Engineer: An arginine on one of the target's helices sits amid the site, with a hydrophobic patch on one side and a polar loop on the other. The target is a phosphopantetheine-binding protein from Nocardia terpenica.

Target sequence: MTAEPSPRQEPSAPSRSELLAMVADQLGRAPSELDPEANLLTEGLESLQMLRLVTRWRRSGLNVSFSVLAREQSVVAWERHLRAVAEESAS

Starting nanobody: QVQLVESGGGLVQAGGSLRLSCAASGSISSIELVGWYRQAPGKQRELVAAITDNGILVYADSVKGRFTISRDNAKNTVYLQMNSLKPGDTAVYYCNLQDLSRGVSREYWGQGTQVTVSS

Predicted starting complex, target first:
């Protein structure tokens, strides 16, 4: 492990509005067109698009796994999981 | 640390096939994703295919139906079977492994293997 622990700051999870914007961008839609509770698979989000988001988040320090997000594919569920991951990193 | 060694690249005529291999070694704690990226001249590196930690296979649209990713867990080796190759598949192909251990994400790249598809 080459990195020193951060003394203060944890990576922050995207807010609901930020997450809606990220997902809508993958789908080519406006964020206002997405229901936060809708099943993203039914909305047309493909595994490739989901993997791009997961990779982006992991590279920013949010240590989420693809399989965890795949179990509950909605913006509300993802917001909850990303927040939990950010809080665990702070421990 | 993890080391990735690619093999199987080369020159092939359009319509031909190649099989790429990526052998992983070193201290691997928890693989979240393993797969292949490629970079053609003048283009950004793009995902080609991957296997997630729960075994889901992901493919770029441009290779669906022609490429197959597979994994031999006993050998810590990932394969990319590339059929019906086109000149547009010409690129350097890179193995990529994403590891998550104790809340820390790490990403590893191989050195790349050249694939050249002639018309």
């Amino acid at each position: 492990m080459t990195a020193e622990p951060s003394p203060r700051q944890e990576p922050s999870a995207p807010s609901r509005s930020e997450l809606l914007a990220m997902v809508a961008d993958q789908l080519g839609r406006a964020p206002s067109e997405l229901d936060p509770e809708a099943n993203l698979l039914t909305e047309g989000l493909e595994s490739l698009q989901m993997l791009r988001l997961v990779t982006r988040w992991r590279r920013s320090g949010l240590n989420v796994s693809f399989s965890v997000l795949a179990r509950e594919q909605s913006v509300v569920a993802w917001e909850r999981h990303l927040r939990a991951v950010a809080e665990e990193s702070a421990s | 640390q993890v080391q990735l060694v690619e093999s199987g690249g080369g020159l092939v005529q359009a319509g031909g096939s190649l099989r790429l291999s990526c052998a992983a070694s070193g201290s691997i704690s928890s693989i979240e994703l393993v797969g292949w990226y490629r970079q053609a001249p003048g283009k950004q590196r793009e995902l080609v295919a991957a296997i997630t930690d729960n075994g889901i296979l992901v493919y770029a649209d441009s290779v669906k139906g022609r490429f197959t990713i597979s994994r031999d867990n006993a050998k810590n080796t990932v394969y990319l079977q590339m059929n019906s190759l086109k000149p547009g598949d010409t690129a350097v192909y890179y193995c990529n492994l994403q590891d998550l251990s104790r809340g820390v994400s790490r990403e590893y790249w191989g050195q790349g293997t050249q694939v050249t598809v002639s018309s």

Analyst: Every structure and outcome here is a computer prediction, with nothing measured. Numbering runs sequentially along each chain rather than by an antibody scheme, and all mutations are in the nanobody.

Engineer: What happens with threonine 52 to valine in CDR2 and leucine 100 to phenylalanine in CDR3?

Analyst: Computed binding goes down. Val52 keeps threonine's contact with target Phe66 and adds Leu51, but Phe100 only grazes target Asn63, where leucine packed. The ring may fit that polar loop poorly.

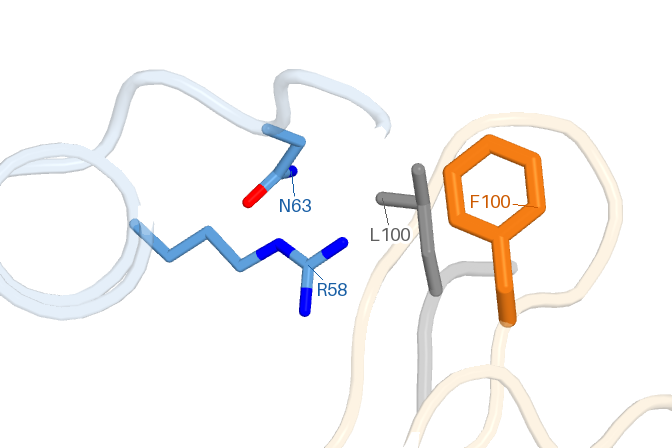
Leucine 100 to phenylalanine near target Arg58 and Asn63, with the old side chain gray, the new orange and target residues blue. In every panel, a dashed line is a polar contact in that particular model; some don't hold up in repeat predictions, and the text doesn't count them.

Engineer: And leucine 33 to proline in CDR1, with glutamine 98 to leucine and serine 105 to alanine in CDR3?

Analyst: Computed binding drops sharply, leaving no reliable pose. Leu33 lay against target Leu51, while Gln98 and Ser105 hydrogen-bonded to target Arg58 and Asn63. Neither leucine nor alanine can make those side-chain bonds.

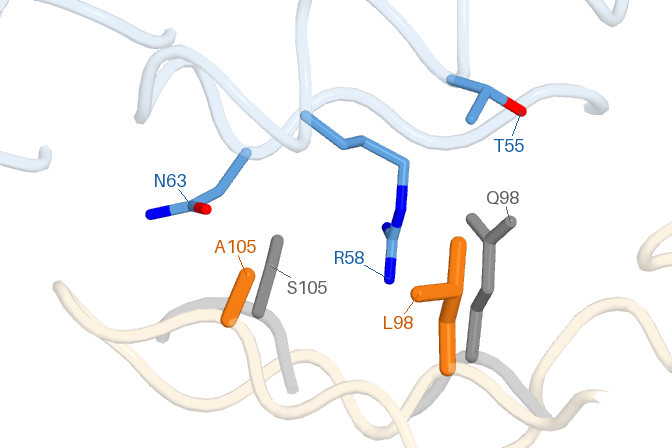
Serine 105 to alanine and glutamine 98 to leucine, with target Thr55, Arg58 and Asn63.

Engineer: What about glutamine 98 to alanine with serine 105 to aspartate?

Analyst: That is expected to reduce affinity greatly, again without a dependable pose. Both designs remove the amide that bonds to target Arg58, a plausible shared cause.

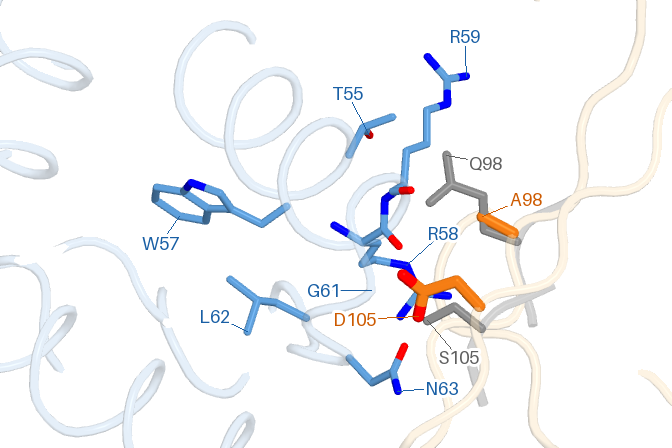
Serine 105 to aspartate and glutamine 98 to alanine, near target Thr55, Arg58 and Asn63.

Engineer: Serine 30 to asparagine, valine 58 to methionine and serine 105 to alanine?

Analyst: Computed binding goes up, making this the running best. In CDR2, the longer Met58 keeps valine's contacts with target Ser47, Leu48 and Leu51 and also reaches Phe66. Ala105 retains the backbone bond to target Asn63 and packs against Arg58, which now forms a salt bridge with binder Glu32. Position 30 makes no lasting contact. Fuller hydrophobic coverage may help, though no mutation is isolated.

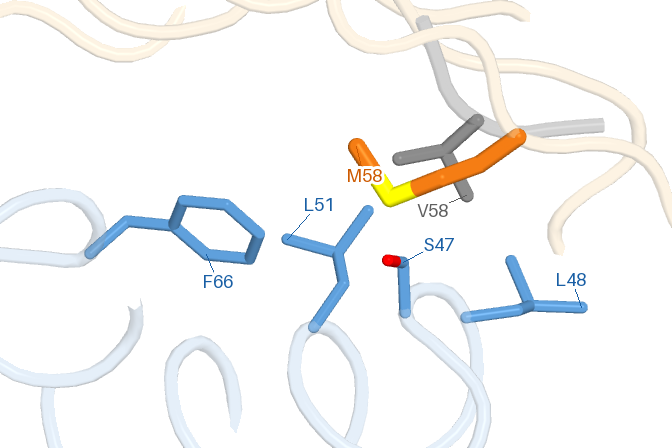
Valine 58 to methionine, with target Ser47, Leu48, Leu51 and Phe66.

Engineer: On that design, leucine 33 to proline and asparagine 54 to serine?

Analyst: The pair is expected to enhance affinity and becomes the running best. Pro33 rests on target Leu51 as leucine did, and position 54 stays off the target. Binder Glu32 gains a backbone hydrogen bond to target Arg58 and a hydrogen bond to Ser67, so proline may be bracing CDR1 in a useful shape.

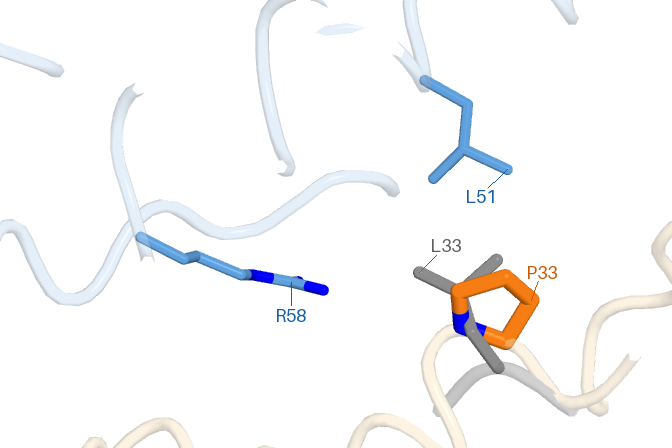
Leucine 33 to proline, beside target Leu51 and Arg58.

Engineer: Glutamate 32 to arginine, alanine 50 to glycine and leucine 100 to isoleucine?

Analyst: Computed binding falls steeply, with no trustworthy pose. Ala50 only brushed target Leu51, and Leu100 packed against Asn63 and Ser65. Glu32 paired with target Arg58, so reversing its charge probably brings repulsion.

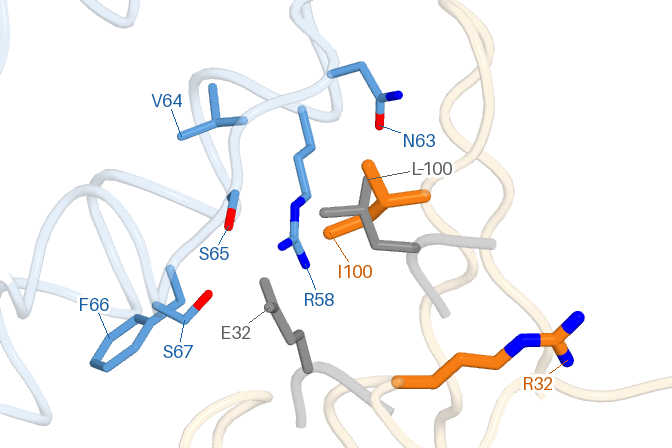
Glutamate 32 to arginine and leucine 100 to isoleucine, near target Arg58, Asn63 and Phe66.

Engineer: How about glutamate 32 to asparagine, proline 33 to threonine and valine 104 to tryptophan?

Analyst: Computed binding goes far down. The pose shifts, and the shorter, neutral Asn32 holds none of glutamate's contacts. Thr33 trades target Leu51 for a hydrogen bond to Arg58, while Trp104 merely skims the polar loop. Binder Asp53 now pairs with that arginine, apparently without compensating.

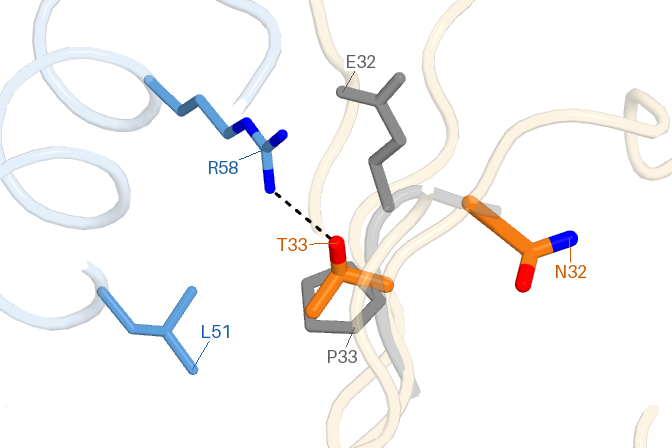
Glutamate 32 to asparagine and proline 33 to threonine, with target Leu51 and Arg58.

Engineer: Proline 33 to leucine, methionine 58 to serine and leucine 100 to histidine?

Analyst: These are expected to reduce affinity severely, and no clear pose emerges. All three original residues packed against the target. Small, polar serine probably leaves methionine's hydrophobic patch uncovered.

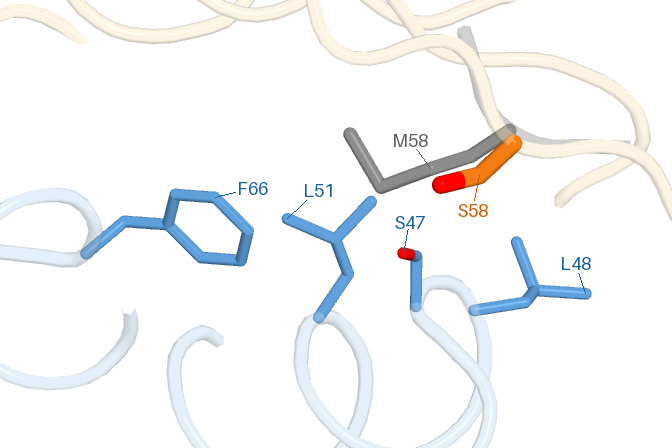
Methionine 58 to serine, facing target Ser47, Leu48, Leu51 and Phe66.

Engineer: Within CDR3, valine 104 to threonine and glutamate 107 to tyrosine?

Analyst: Computed binding plunges, and the pose becomes uncertain. Val104 hardly touched the target, whereas Glu107 formed a salt bridge with target Arg59 that neutral tyrosine cannot replace.

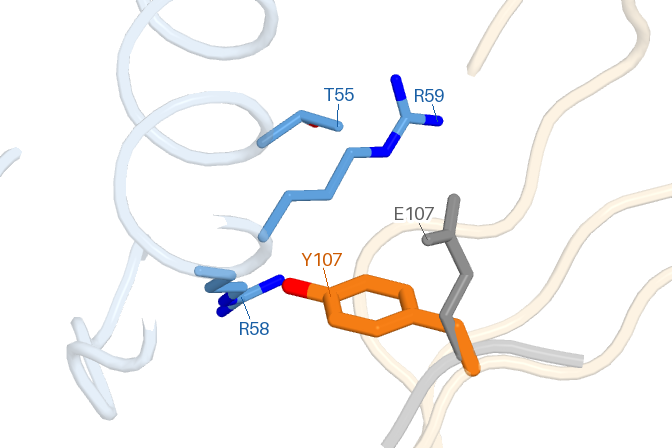
Glutamate 107 to tyrosine, near target Thr55, Arg58 and Arg59.

Engineer: Isoleucine 56 to leucine, leucine 100 to tryptophan and glutamate 107 to leucine?

Analyst: Computed binding is much lower, with no settled pose. Ile56 was peripheral. The charge facing target Arg59 is gone again, and tryptophan may be too bulky for leucine's place against Asn63 and Ser65.

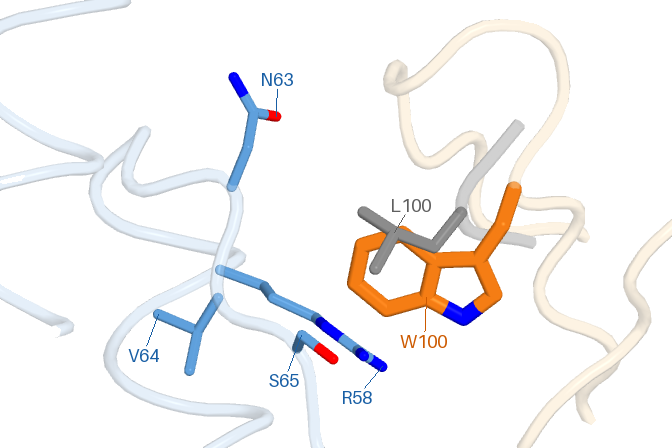
Leucine 100 to tryptophan, beside target Arg58, Asn63 and Ser65.

Engineer: Glutamate 32 to tyrosine with glutamate 107 to serine?

Analyst: Together they are expected to reduce affinity drastically. No convincing pose remains, plausibly because target Arg58 and Arg59 both lose their acidic partners.

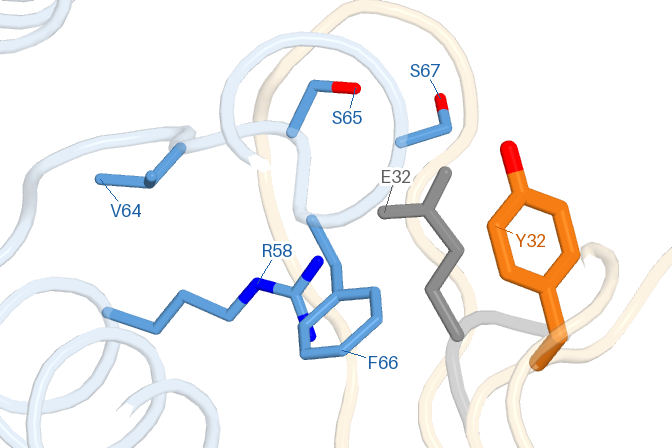
Glutamate 32 to tyrosine, near target Arg58, Ser65, Phe66 and Ser67.

Engineer: Proline 33 to glutamate, leucine 100 to isoleucine and glycine 103 to asparagine?

Analyst: Computed binding goes down a long way. Glu33 keeps target Leu51 and adds a salt bridge to Arg58, but binder Glu32 loses its backbone bond to that arginine, its Phe66 packing and its Ser67 bond. Ile100 exchanges target Ser65 for Arg58, and Asn103 makes only glancing contacts. The extra acid may disturb its neighbor.

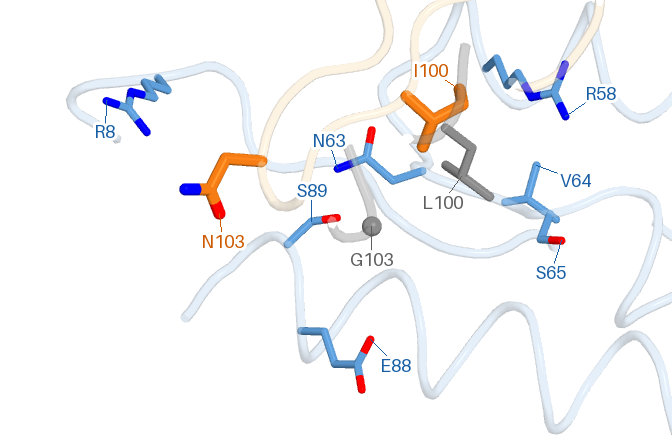
Leucine 100 to isoleucine and glycine 103 to asparagine, near target Arg58, Asn63 and Ser65.

Engineer: Proline 33 to alanine, glycine 103 to aspartate and alanine 105 to glycine?

Analyst: Computed binding declines heavily, without a credible pose. Pro33 packed against target Leu51 and Ala105 against Arg58, while Gly103 scarcely met Asn63. Smaller residues at 33 and 105 may cost packing and loosen both loops.

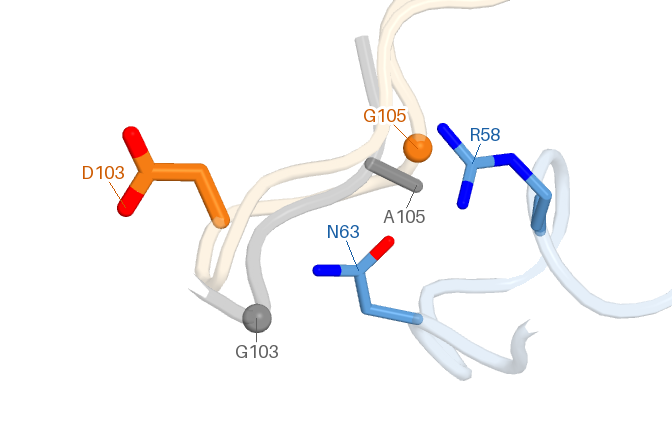
Alanine 105 to glycine and glycine 103 to aspartate, with target Arg58 and Asn63.

Engineer: Proline 33 to tyrosine, methionine 58 to isoleucine and valine 104 to glutamine?

Analyst: This design is expected to reduce affinity. Tyr33 keeps target Leu51, reaches Phe66 and hydrogen-bonds to Thr55, but Ile58 loses Phe66 and Gln104 stays marginal. Binder Glu32 again gives up its hydrogen bonds to target Arg58 and Ser67, which may outweigh the gains.

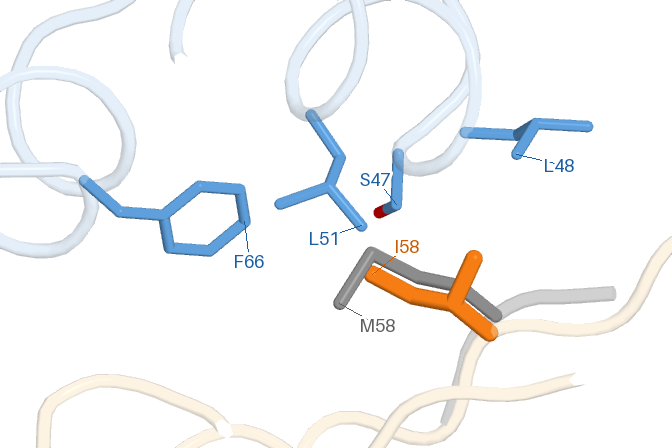
Methionine 58 to isoleucine, with target Ser47, Leu48, Leu51 and Phe66.

Engineer: Methionine 58 to valine, alanine 105 to serine and arginine 106 to glutamate?

Analyst: Computed binding goes down substantially. Val58 falls short of target Phe66, but Ser105 keeps alanine's contacts, and position 106 has no stable contact either way. So little change leaves the size of the drop unexplained.

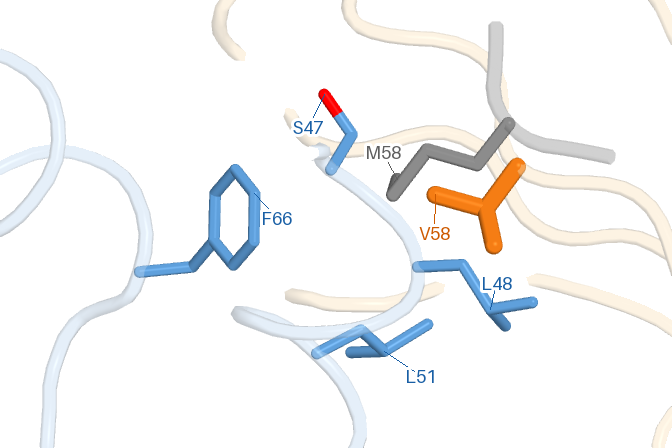
Methionine 58 to valine, against target Ser47, Leu48, Leu51 and Phe66.

Engineer: Isoleucine 56 to methionine, valine 104 to glutamine and glutamate 107 to tryptophan?

Analyst: They are expected to reduce affinity greatly, and no firm pose results. Ile56 and Val104 made only slight contact, so losing the salt bridge to target Arg59 is the likeliest cause.

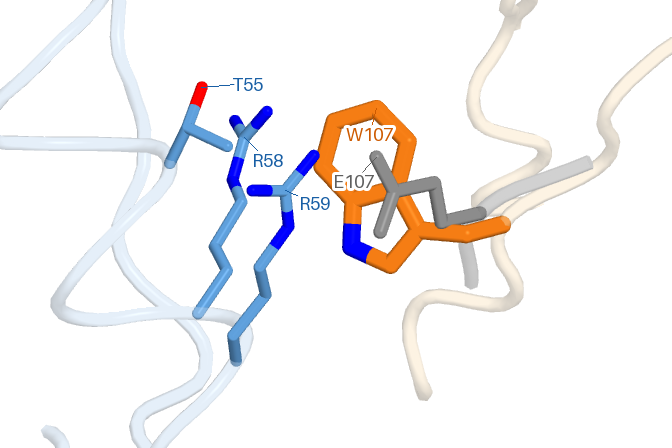
Glutamate 107 to tryptophan, near target Thr55, Arg58 and Arg59.

Engineer: Which design is best overall?

Analyst: The one carrying Asn30, Pro33, Ser54, Met58 and Ala105. Its computed binding is far above the start's, with moderate confidence in the interface.

Final sequence: QVQLVESGGGLVQAGGSLRLSCAASGSISNIEPVGWYRQAPGKQRELVAAITDSGILMYADSVKGRFTISRDNAKNTVYLQMNSLKPGDTAVYYCNLQDLSRGVAREYWGQGTQVTVSS

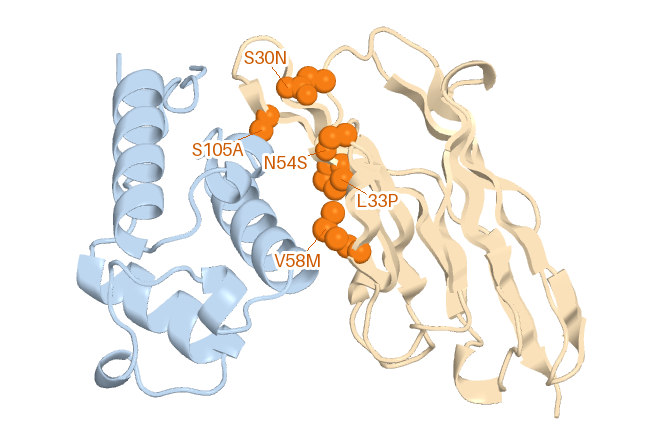
The final complex, with the target pale blue, the nanobody pale orange and the mutated side chains as orange spheres.

Engineer: So what does this target want from a binder?

Analyst: The predictions favor acids at binder positions 32 and 107, facing target Arg58 and Arg59, and Gln98 hydrogen-bonding to target Thr55 and Arg58. The patch of target Leu48, Leu51 and Phe66 suits a long, flexible hydrophobic residue like Met58, with compact Pro33 against Leu51. Along the target loop around Asn63, they favor Leu100 and a small residue at 105 whose backbone bonds to it.

They argue against removing either acid or the glutamine, shortening Met58, or putting rings at 100, although each of those mutations comes bundled with others. New contacts at 33 seem a poor trade when Glu32 loses its own.